Designing a nanobody against a Vibrio acyl-CoA synthetase

The target is a Vibrio protein annotated as an acyl-CoA synthetase, possibly just one domain of it. The site is a mostly helical surface, with a loop and a strand alongside.

Target sequence: MNKLSTIFLTSVLSIVSTQALAHPLERLIEKNTTLYTESTESKESAYEEAMSMLTELKASSSIELKQQLDVYAINLVHKSISLDEGTYITAQEYMNEEGELLYKGVLNVAYQYLQLESNR

Starting nanobody: QVQLVETGGGLVQPGGSLKLSCAASGSIISRFSVGWYRQAPGKQRELVATMYVSGSTKSEDSVKGRFTISRDNAKNTVYLQMNSLKPEDTAVYYCNARRSANPENSYWGQGTQVTVSS

In silico complex, binder last:
Amino acid sequence: MNKLSTIFLTSVLSIVSTQALAHPLERLIEKNTTLYTESTESKESAYEEAMSMLTELKASSSIELKQQLDVYAINLVHKSISLDEGTYITAQEYMNEEGELLYKGVLNVAYQYLQLESNR
Amino acid sequence: QVQLVETGGGLVQPGGSLKLSCAASGSIISRFSVGWYRQAPGKQRELVATMYVSGSTKSEDSVKGRFTISRDNAKNTVYLQMNSLKPEDTAVYYCNARRSANPENSYWGQGTQVTVSS
Repeated sequence: MNKLSTIFLTSVLSIVSTQALAHPLERLIEKNTTLYTESTESKESAYEEAMSMLTELKASSSIELKQQLDVYAINLVHKSISLDEGTYITAQEYMNEEGELLYKGVLNVAYQYLQLESNR
Repeated sequence: QVQLVETGGGLVQPGGSLKLSCAASGSIISRFSVGWYRQAPGKQRELVATMYVSGSTKSEDSVKGRFTISRDNAKNTVYLQMNSLKPEDTAVYYCNARRSANPENSYWGQGTQVTVSS
């Protein structure tokens, strides 16, 4: 059963200023990425592997998430990576060259971070 | 970085029981999927039982009903209760800690010998 999660967009307060005390603008970046589990011999095992992976991501720090999600971010605000609502799990069924029916857990991971913009 | 040390192996008669312990240091083991593997002489290392971070477990068919994996997070320790031991259970048993999101970052203990013989 797939559930739609409401994604809340948080507006980054944008301050563009020529004043000497102006802070850099921070921009909220929202992304999705796909993670795959190892292949399994049953759909149930694929969901178990994916649920384990999701549980680990939810317990991860921003630094760990950067590596785990392979986040490439320009001007990343330090420690600003976090998971969003809207992450979901499916199972992909496929057949290998030997004719075996196999499964992979598929995580569509929703995450966000803050990006520093140039001061102008 | 995680260090794992197995204890509790030994010589036991067929039908006997052993409880293996795997003490972890350097990190909190509850953040890992943990498992027990075994390797008999001349054979490849094989999975015996695993416990995911969620607490769900998976065991190989040959040990289902006889072996139970558990963890005590307060002691940062993983256990394998082995009942109804058979000669074919003779092997070196290894503790493993891994993250499903980073499977290449796995940690292994040095192993403990279990010998089932009359």

Every structure and binding outcome here is computed rather than measured. Residues are numbered sequentially along each chain, not by an antibody scheme. Each variant is made from the working design, the best so far, and compared with it. The starting nanobody has no reliable placement on the target.

The first edit is A101L, in CDR3, and its predicted effect is a tighter hold. The nanobody now settles into a pose, with Leu101 against the target's Met53, Glu56, Leu57 and Gln68 and its backbone hydrogen-bonded to Glu56. Leucine probably covers this partly greasy patch in a way alanine cannot. This becomes the working design.

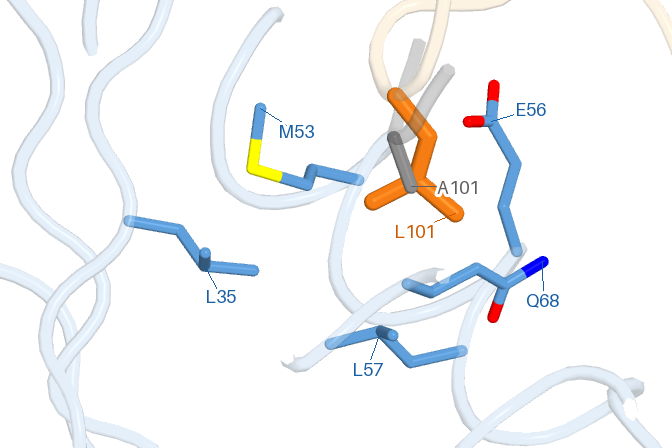
A101L near target Met53, Glu56, Leu57 and Gln68, with the old side chain gray, the new one orange and target residues blue. Dashes in these pictures mark polar contacts in a single prediction; some don't hold up in repeat predictions, and the text doesn't count them.

Next to the working design, F32L/P103R is predicted to bind worse. Position 32 in CDR1 makes no lasting contact either way. In CDR3, Arg103 gives up proline's contact with target Glu38, and Ser100 loses its hydrogen bond to target Glu49.

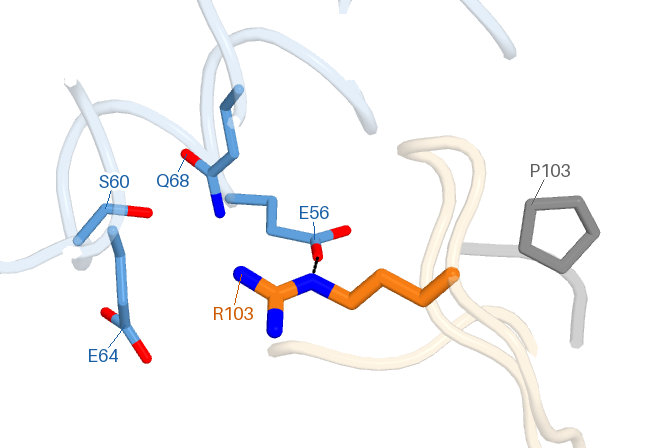
P103R with target Glu56, Ser60, Glu64 and Gln68, the old binder overlaid on the new pose.

Given S100V/P103R, the model expects diminished binding. Arg103 does form a salt bridge with target Glu38 here, but Val100 lacks serine's hydrogen bond to target Glu49 and its contact with Ser52. The new charge pair apparently does not make up the difference.

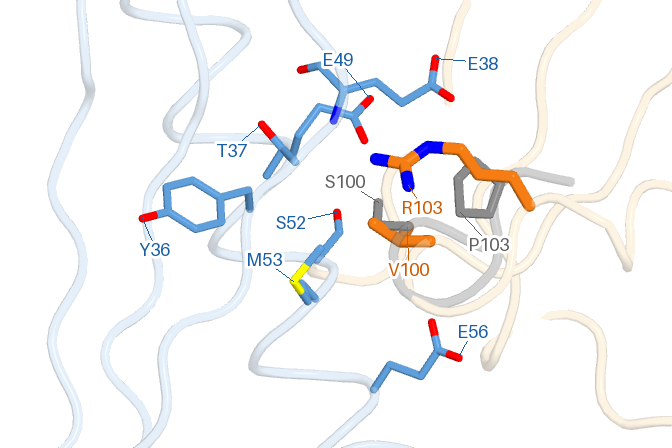
S100V/P103R with target Glu38, Glu49, Ser52 and Met53.

With S56N/R98H, the predicted hold is far looser, and the pose becomes unreliable. CDR2's Ser56 had rested on target Glu48, while CDR3's Arg98 formed a salt bridge with Glu49. Shorter and mostly neutral, histidine is probably a poor stand-in, though either edit could be responsible.

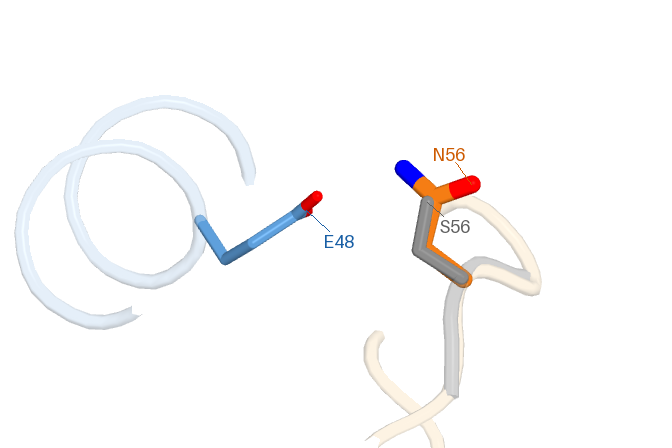
S56N beside target Glu48, overlaid on the earlier pose.

V53Y/R99N is predicted to bind far worse, again without a dependable pose. It puts a large ring where CDR2's Val53 met target Ser52 and Thr55, and removes the salt bridge from CDR3's Arg99 to target Glu56.

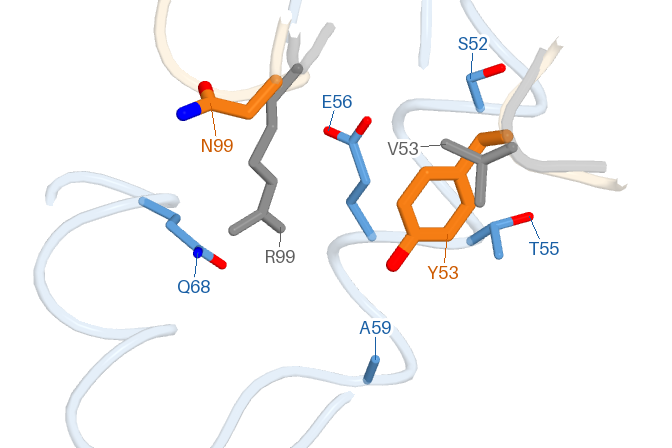
V53Y/R99N with target Ser52, Thr55 and Glu56, overlaid on the earlier pose.

For Y52S/R98S, expected binding is greatly diminished, and no clear placement emerges. CDR2's Tyr52 had lain across target Glu48 and Glu49, with Arg98 pairing with the latter. Serines are likely too short to replace either interaction.

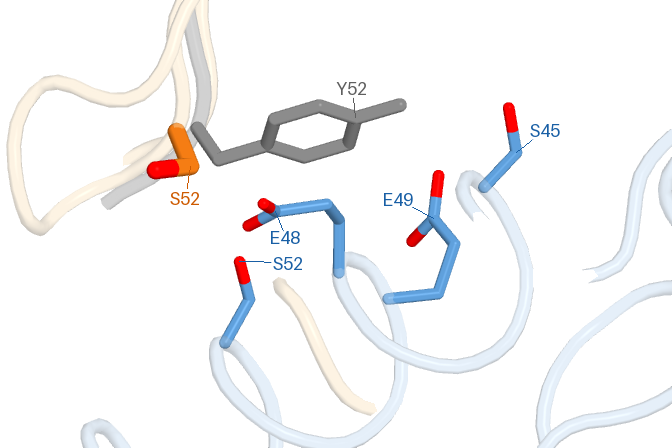
Y52S with target Ser45, Glu48, Glu49 and Ser52, overlaid on the earlier pose.

S33M/V53T loosens the predicted hold. In CDR1, Ser33 only grazed target Ser52, whereas Met33 presses against it and Glu49. Thr53 gains a hydrogen bond to target Ser52 but leaves Thr55, and Ser100 loses its bond to Glu49. New contacts can come at a neighbor's expense.

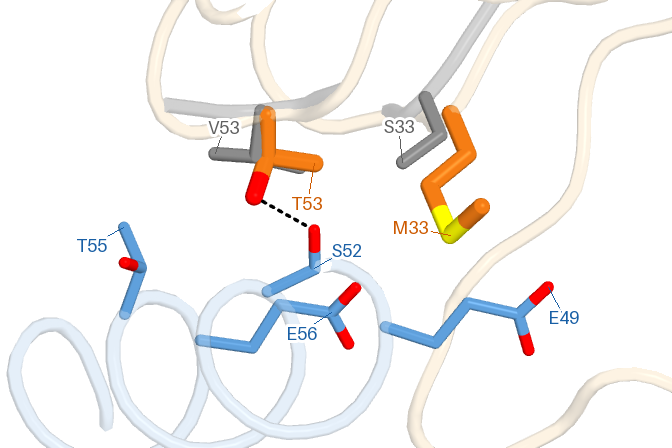
S33M/V53T with target Glu49, Ser52, Thr55 and Glu56.

Against the working design, S100G/P103V is predicted to bind far worse, with no trustworthy pose. Ser100 had engaged target Glu49, Ser52, Met53 and Glu56, and Pro103 touched Glu38. Adding glycine while removing proline may leave CDR3 too floppy.

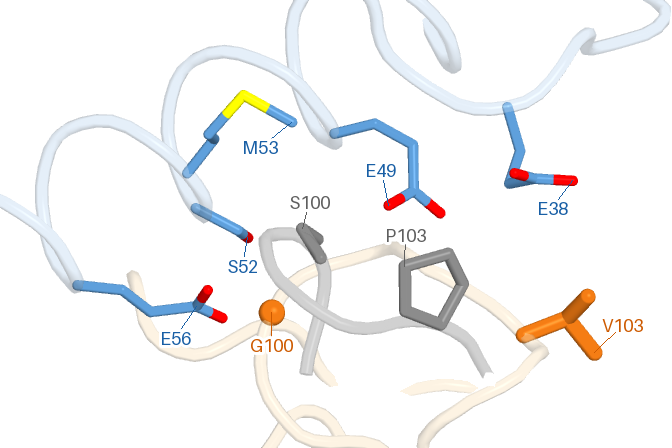
S100G/P103V with target Glu38, Glu49, Ser52 and Met53, overlaid on the earlier pose.

Given S54L/R99S, the model expects essentially unaltered binding. CDR2's Leu54 reaches target Met51, where serine only brushed Glu48 and Ser52. Ser99 replaces the salt bridge to target Glu56 with a hydrogen bond, and the binder's Phe32 comes to rest on that glutamate. This salt bridge seems replaceable, but the working design stays as it is.

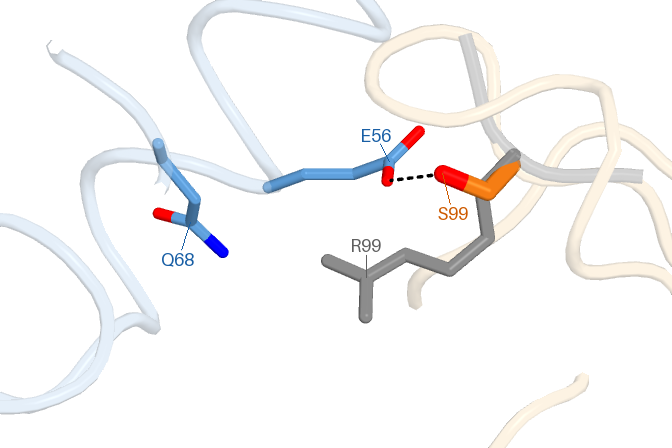
R99S with target Glu56 and Gln68.

S33V alone leaves the predicted hold about the same, and is not kept. Valine, like serine, only skims target Ser52. Ser100's hydrogen bond to target Glu49 disappears at no evident cost.

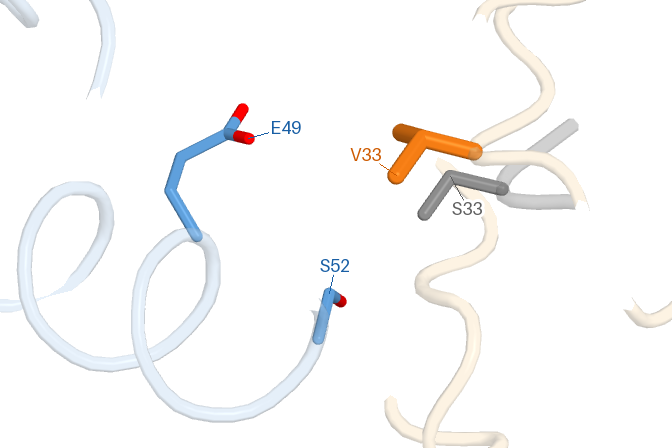
S33V with target Glu49 and Ser52.

V53Y alone is predicted to bind far worse, with no reliable pose. Valine sat against target Ser52 and Thr55, and the helix probably lies too close for tyrosine. This edit would be enough to explain the V53Y/R99N result.

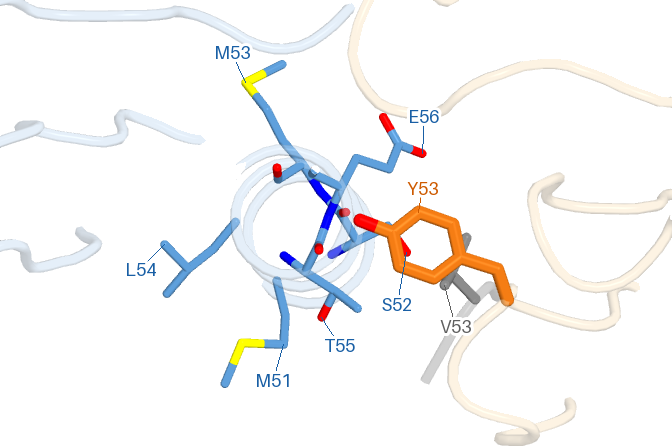
V53Y with target Ser52, Thr55 and Glu56, overlaid on the earlier pose.

With Y52E/R98T, expected binding falls sharply and the placement becomes uncertain. A negative charge replaces the ring that covered target Glu48 and Glu49, and Arg98's salt bridge goes too. Repulsion is plausible, although the two edits cannot be separated.

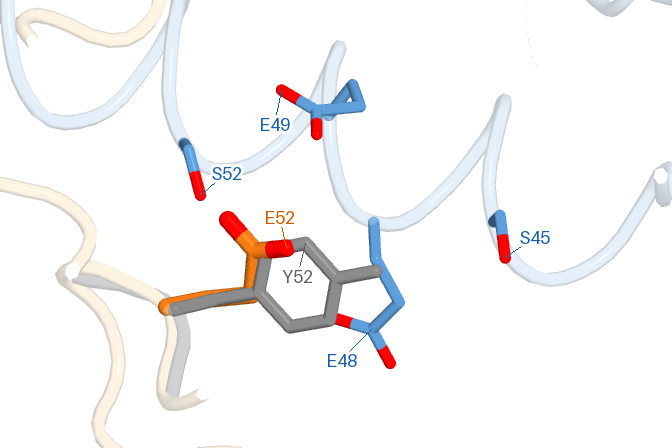
Y52E with target Glu48, Glu49 and Ser52, overlaid on the earlier pose.

V53T/R99S tightens the predicted hold. Threonine keeps valine's shape and its contacts with target Ser52 and Thr55, while adding a hydrogen bond to Ser52. Ser99 hydrogen-bonds to target Glu56, and the binder's Phe32 again leans on it. Neither edit has been tried alone, so they share the credit, and both enter the working design.

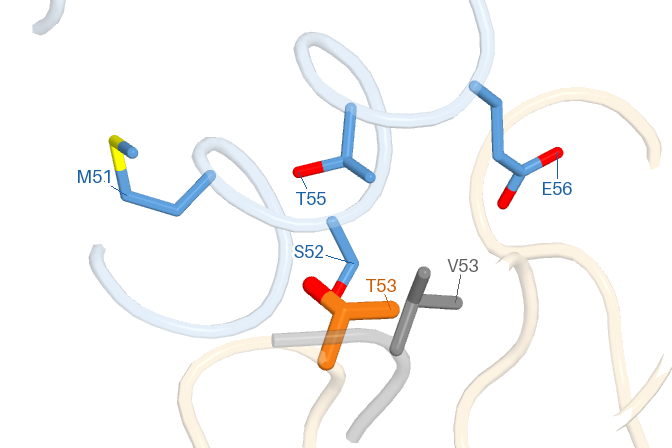
V53T with target Met51, Ser52, Thr55 and Glu56.

Next to this new working design, S100V/P103R is predicted to bind worse. Arg103 both touches target Glu38 and forms a salt bridge with it. Val100 keeps serine's contacts with target Ser52, Met53 and Glu56, but no longer engages Glu49.

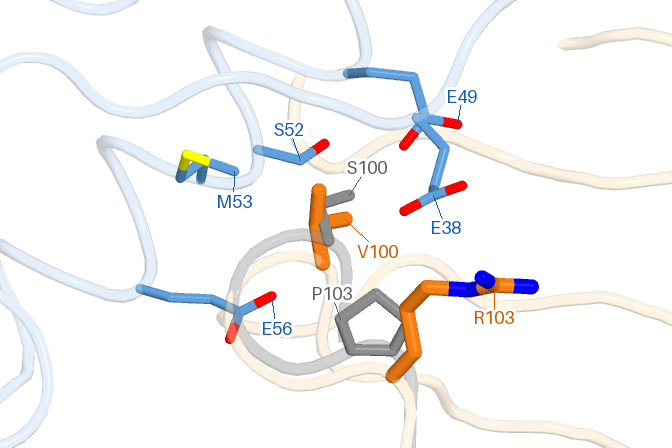
S100V/P103R with target Glu38, Glu49, Ser52 and Met53.

Given S100V alone, the model expects diminished binding. Valine retains target Met53 and the backbone bond to Glu56, but lets go of Glu49 and Ser52. It seems to lose serine's interactions here without supplying replacements.

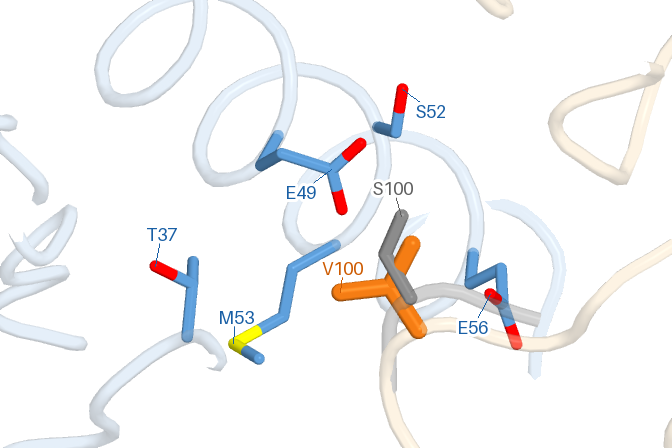
S100V with target Glu49, Ser52, Met53 and Glu56.

F32L/S56A gives a tighter predicted hold. Leu32 lies against target Glu56 as phenylalanine did. Ala56 stays against target Glu48, without the hydrogen bond serine had been making. These contacts do not explain the gain, but both edits are carried forward.

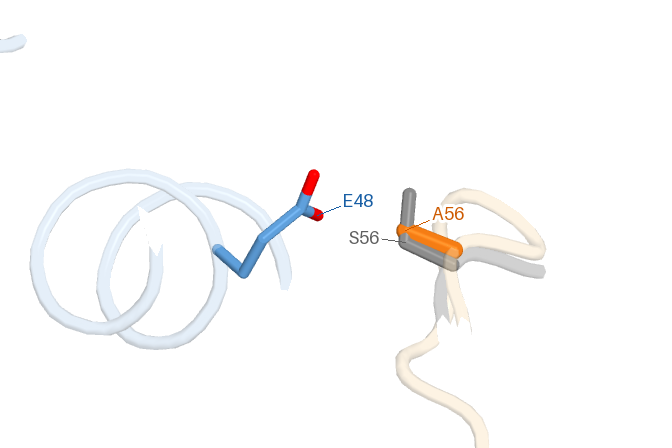
S56A beside target Glu48.

On this background, S100V is predicted to bind worse than the working design. Position 100 again loses target Glu49 and Ser52. The binder's Ser33 also drops a hydrogen bond to target Ser52, and Pro103 leaves Glu38, suggesting a wider shift in the loops.

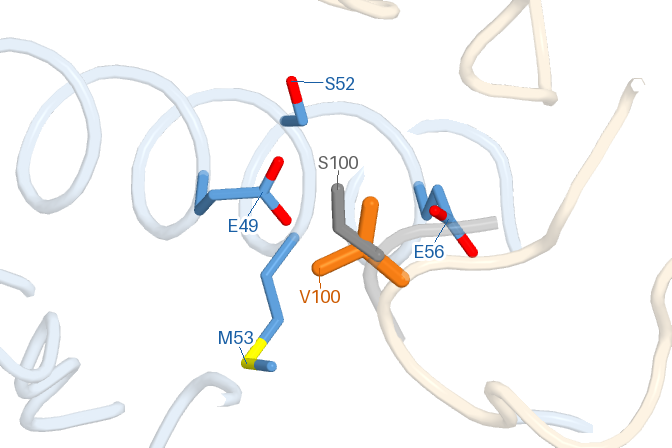
S100V with target Glu49, Ser52, Met53 and Glu56.

For T53Y/L101I, expected binding is greatly diminished. Tyr53 extends to target Glu56 but loses threonine's side-chain hydrogen bonds to Ser52 and Thr55. Ile101 touches the same residues as leucine, without the backbone bond to Glu56. The binder's Tyr52, Ser54 and Ser100 pick up contacts, but Arg31 leaves target Ala59 and Ser100 releases Glu49. Crowding at binder position 53 would fit the earlier tyrosine results, though isoleucine may contribute.

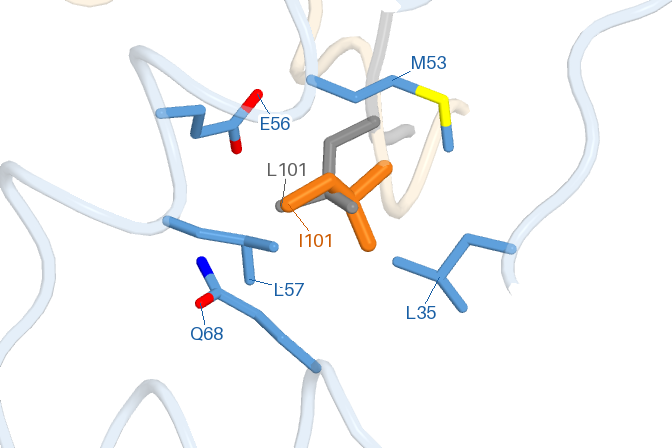
L101I with target Leu35, Met53, Glu56, Leu57 and Gln68.

S33V/S100V tightens the predicted hold, and both edits are kept. Val33 gives up serine's hydrogen bond to target Ser52, and Pro103 leaves Glu38. Val100, however, now sits against target Glu49, Ser52 and Met53 together, keeping its backbone bond to Glu56. Since S100V alone is unfavorable on this same background, Val33 probably helps it settle against the helix.

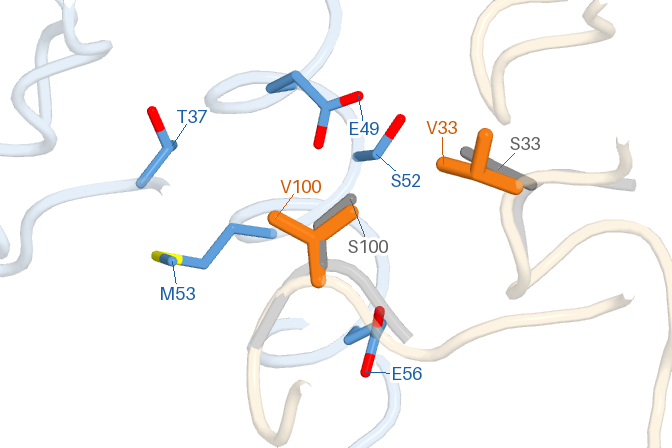
S33V/S100V with target Glu49, Ser52, Met53 and Glu56.

That variant is the best overall, carrying F32L/S33V/V53T/S56A/R99S/S100V/L101 substitutions summarized from the start as the six just named plus A101L. It is predicted to bind far better than the starting nanobody, with moderate confidence in the interface.

Final nanobody: QVQLVETGGGLVQPGGSLKLSCAASGSIISRLVVGWYRQAPGKQRELVATMYTSGATKSEDSVKGRFTISRDNAKNTVYLQMNSLKPEDTAVYYCNARSVLNPENSYWGQGTQVTVSS

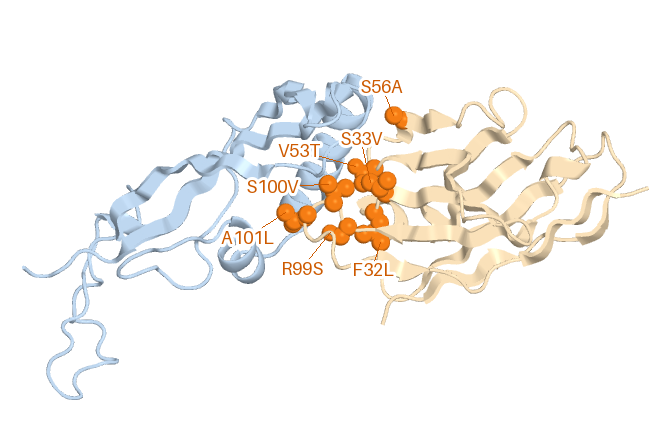
The final complex, with the target pale blue, the binder pale orange and side chains that differ from the start as orange spheres.

The predictions favor a binder that covers the target's helix from Glu48 to Ala59, mainly with CDR2 and CDR3. Leucine at binder position 101 is the clearest single gain, covering target Met53, Glu56, Leu57 and Gln68. The backbones of binder residues 100 and 101 can hydrogen-bond to target Glu56, and a small polar serine at 99 serves that glutamate too. Valine at 100 is favored only alongside valine at 33; otherwise serine does better.

At the acidic end, the predictions favor keeping the binder's Tyr52 over target Glu48 and Glu49, and Arg98 paired with Glu49. Every variant replacing either loses its pose, though always with a second edit present. Binder position 53 suits a compact threonine that hydrogen-bonds to target Ser52 and Thr55. Around the edge, the binder's Ser54 and Ala56 meet target Glu48, and Arg31 rests on Ala59.

The predictions disfavor tyrosine at binder position 53, and the pairing of glycine at 100 with the loss of Pro103. Positive charge is no general answer to this acidic surface either, since no variant with Arg103 improves predicted binding, even when it reaches target Glu38.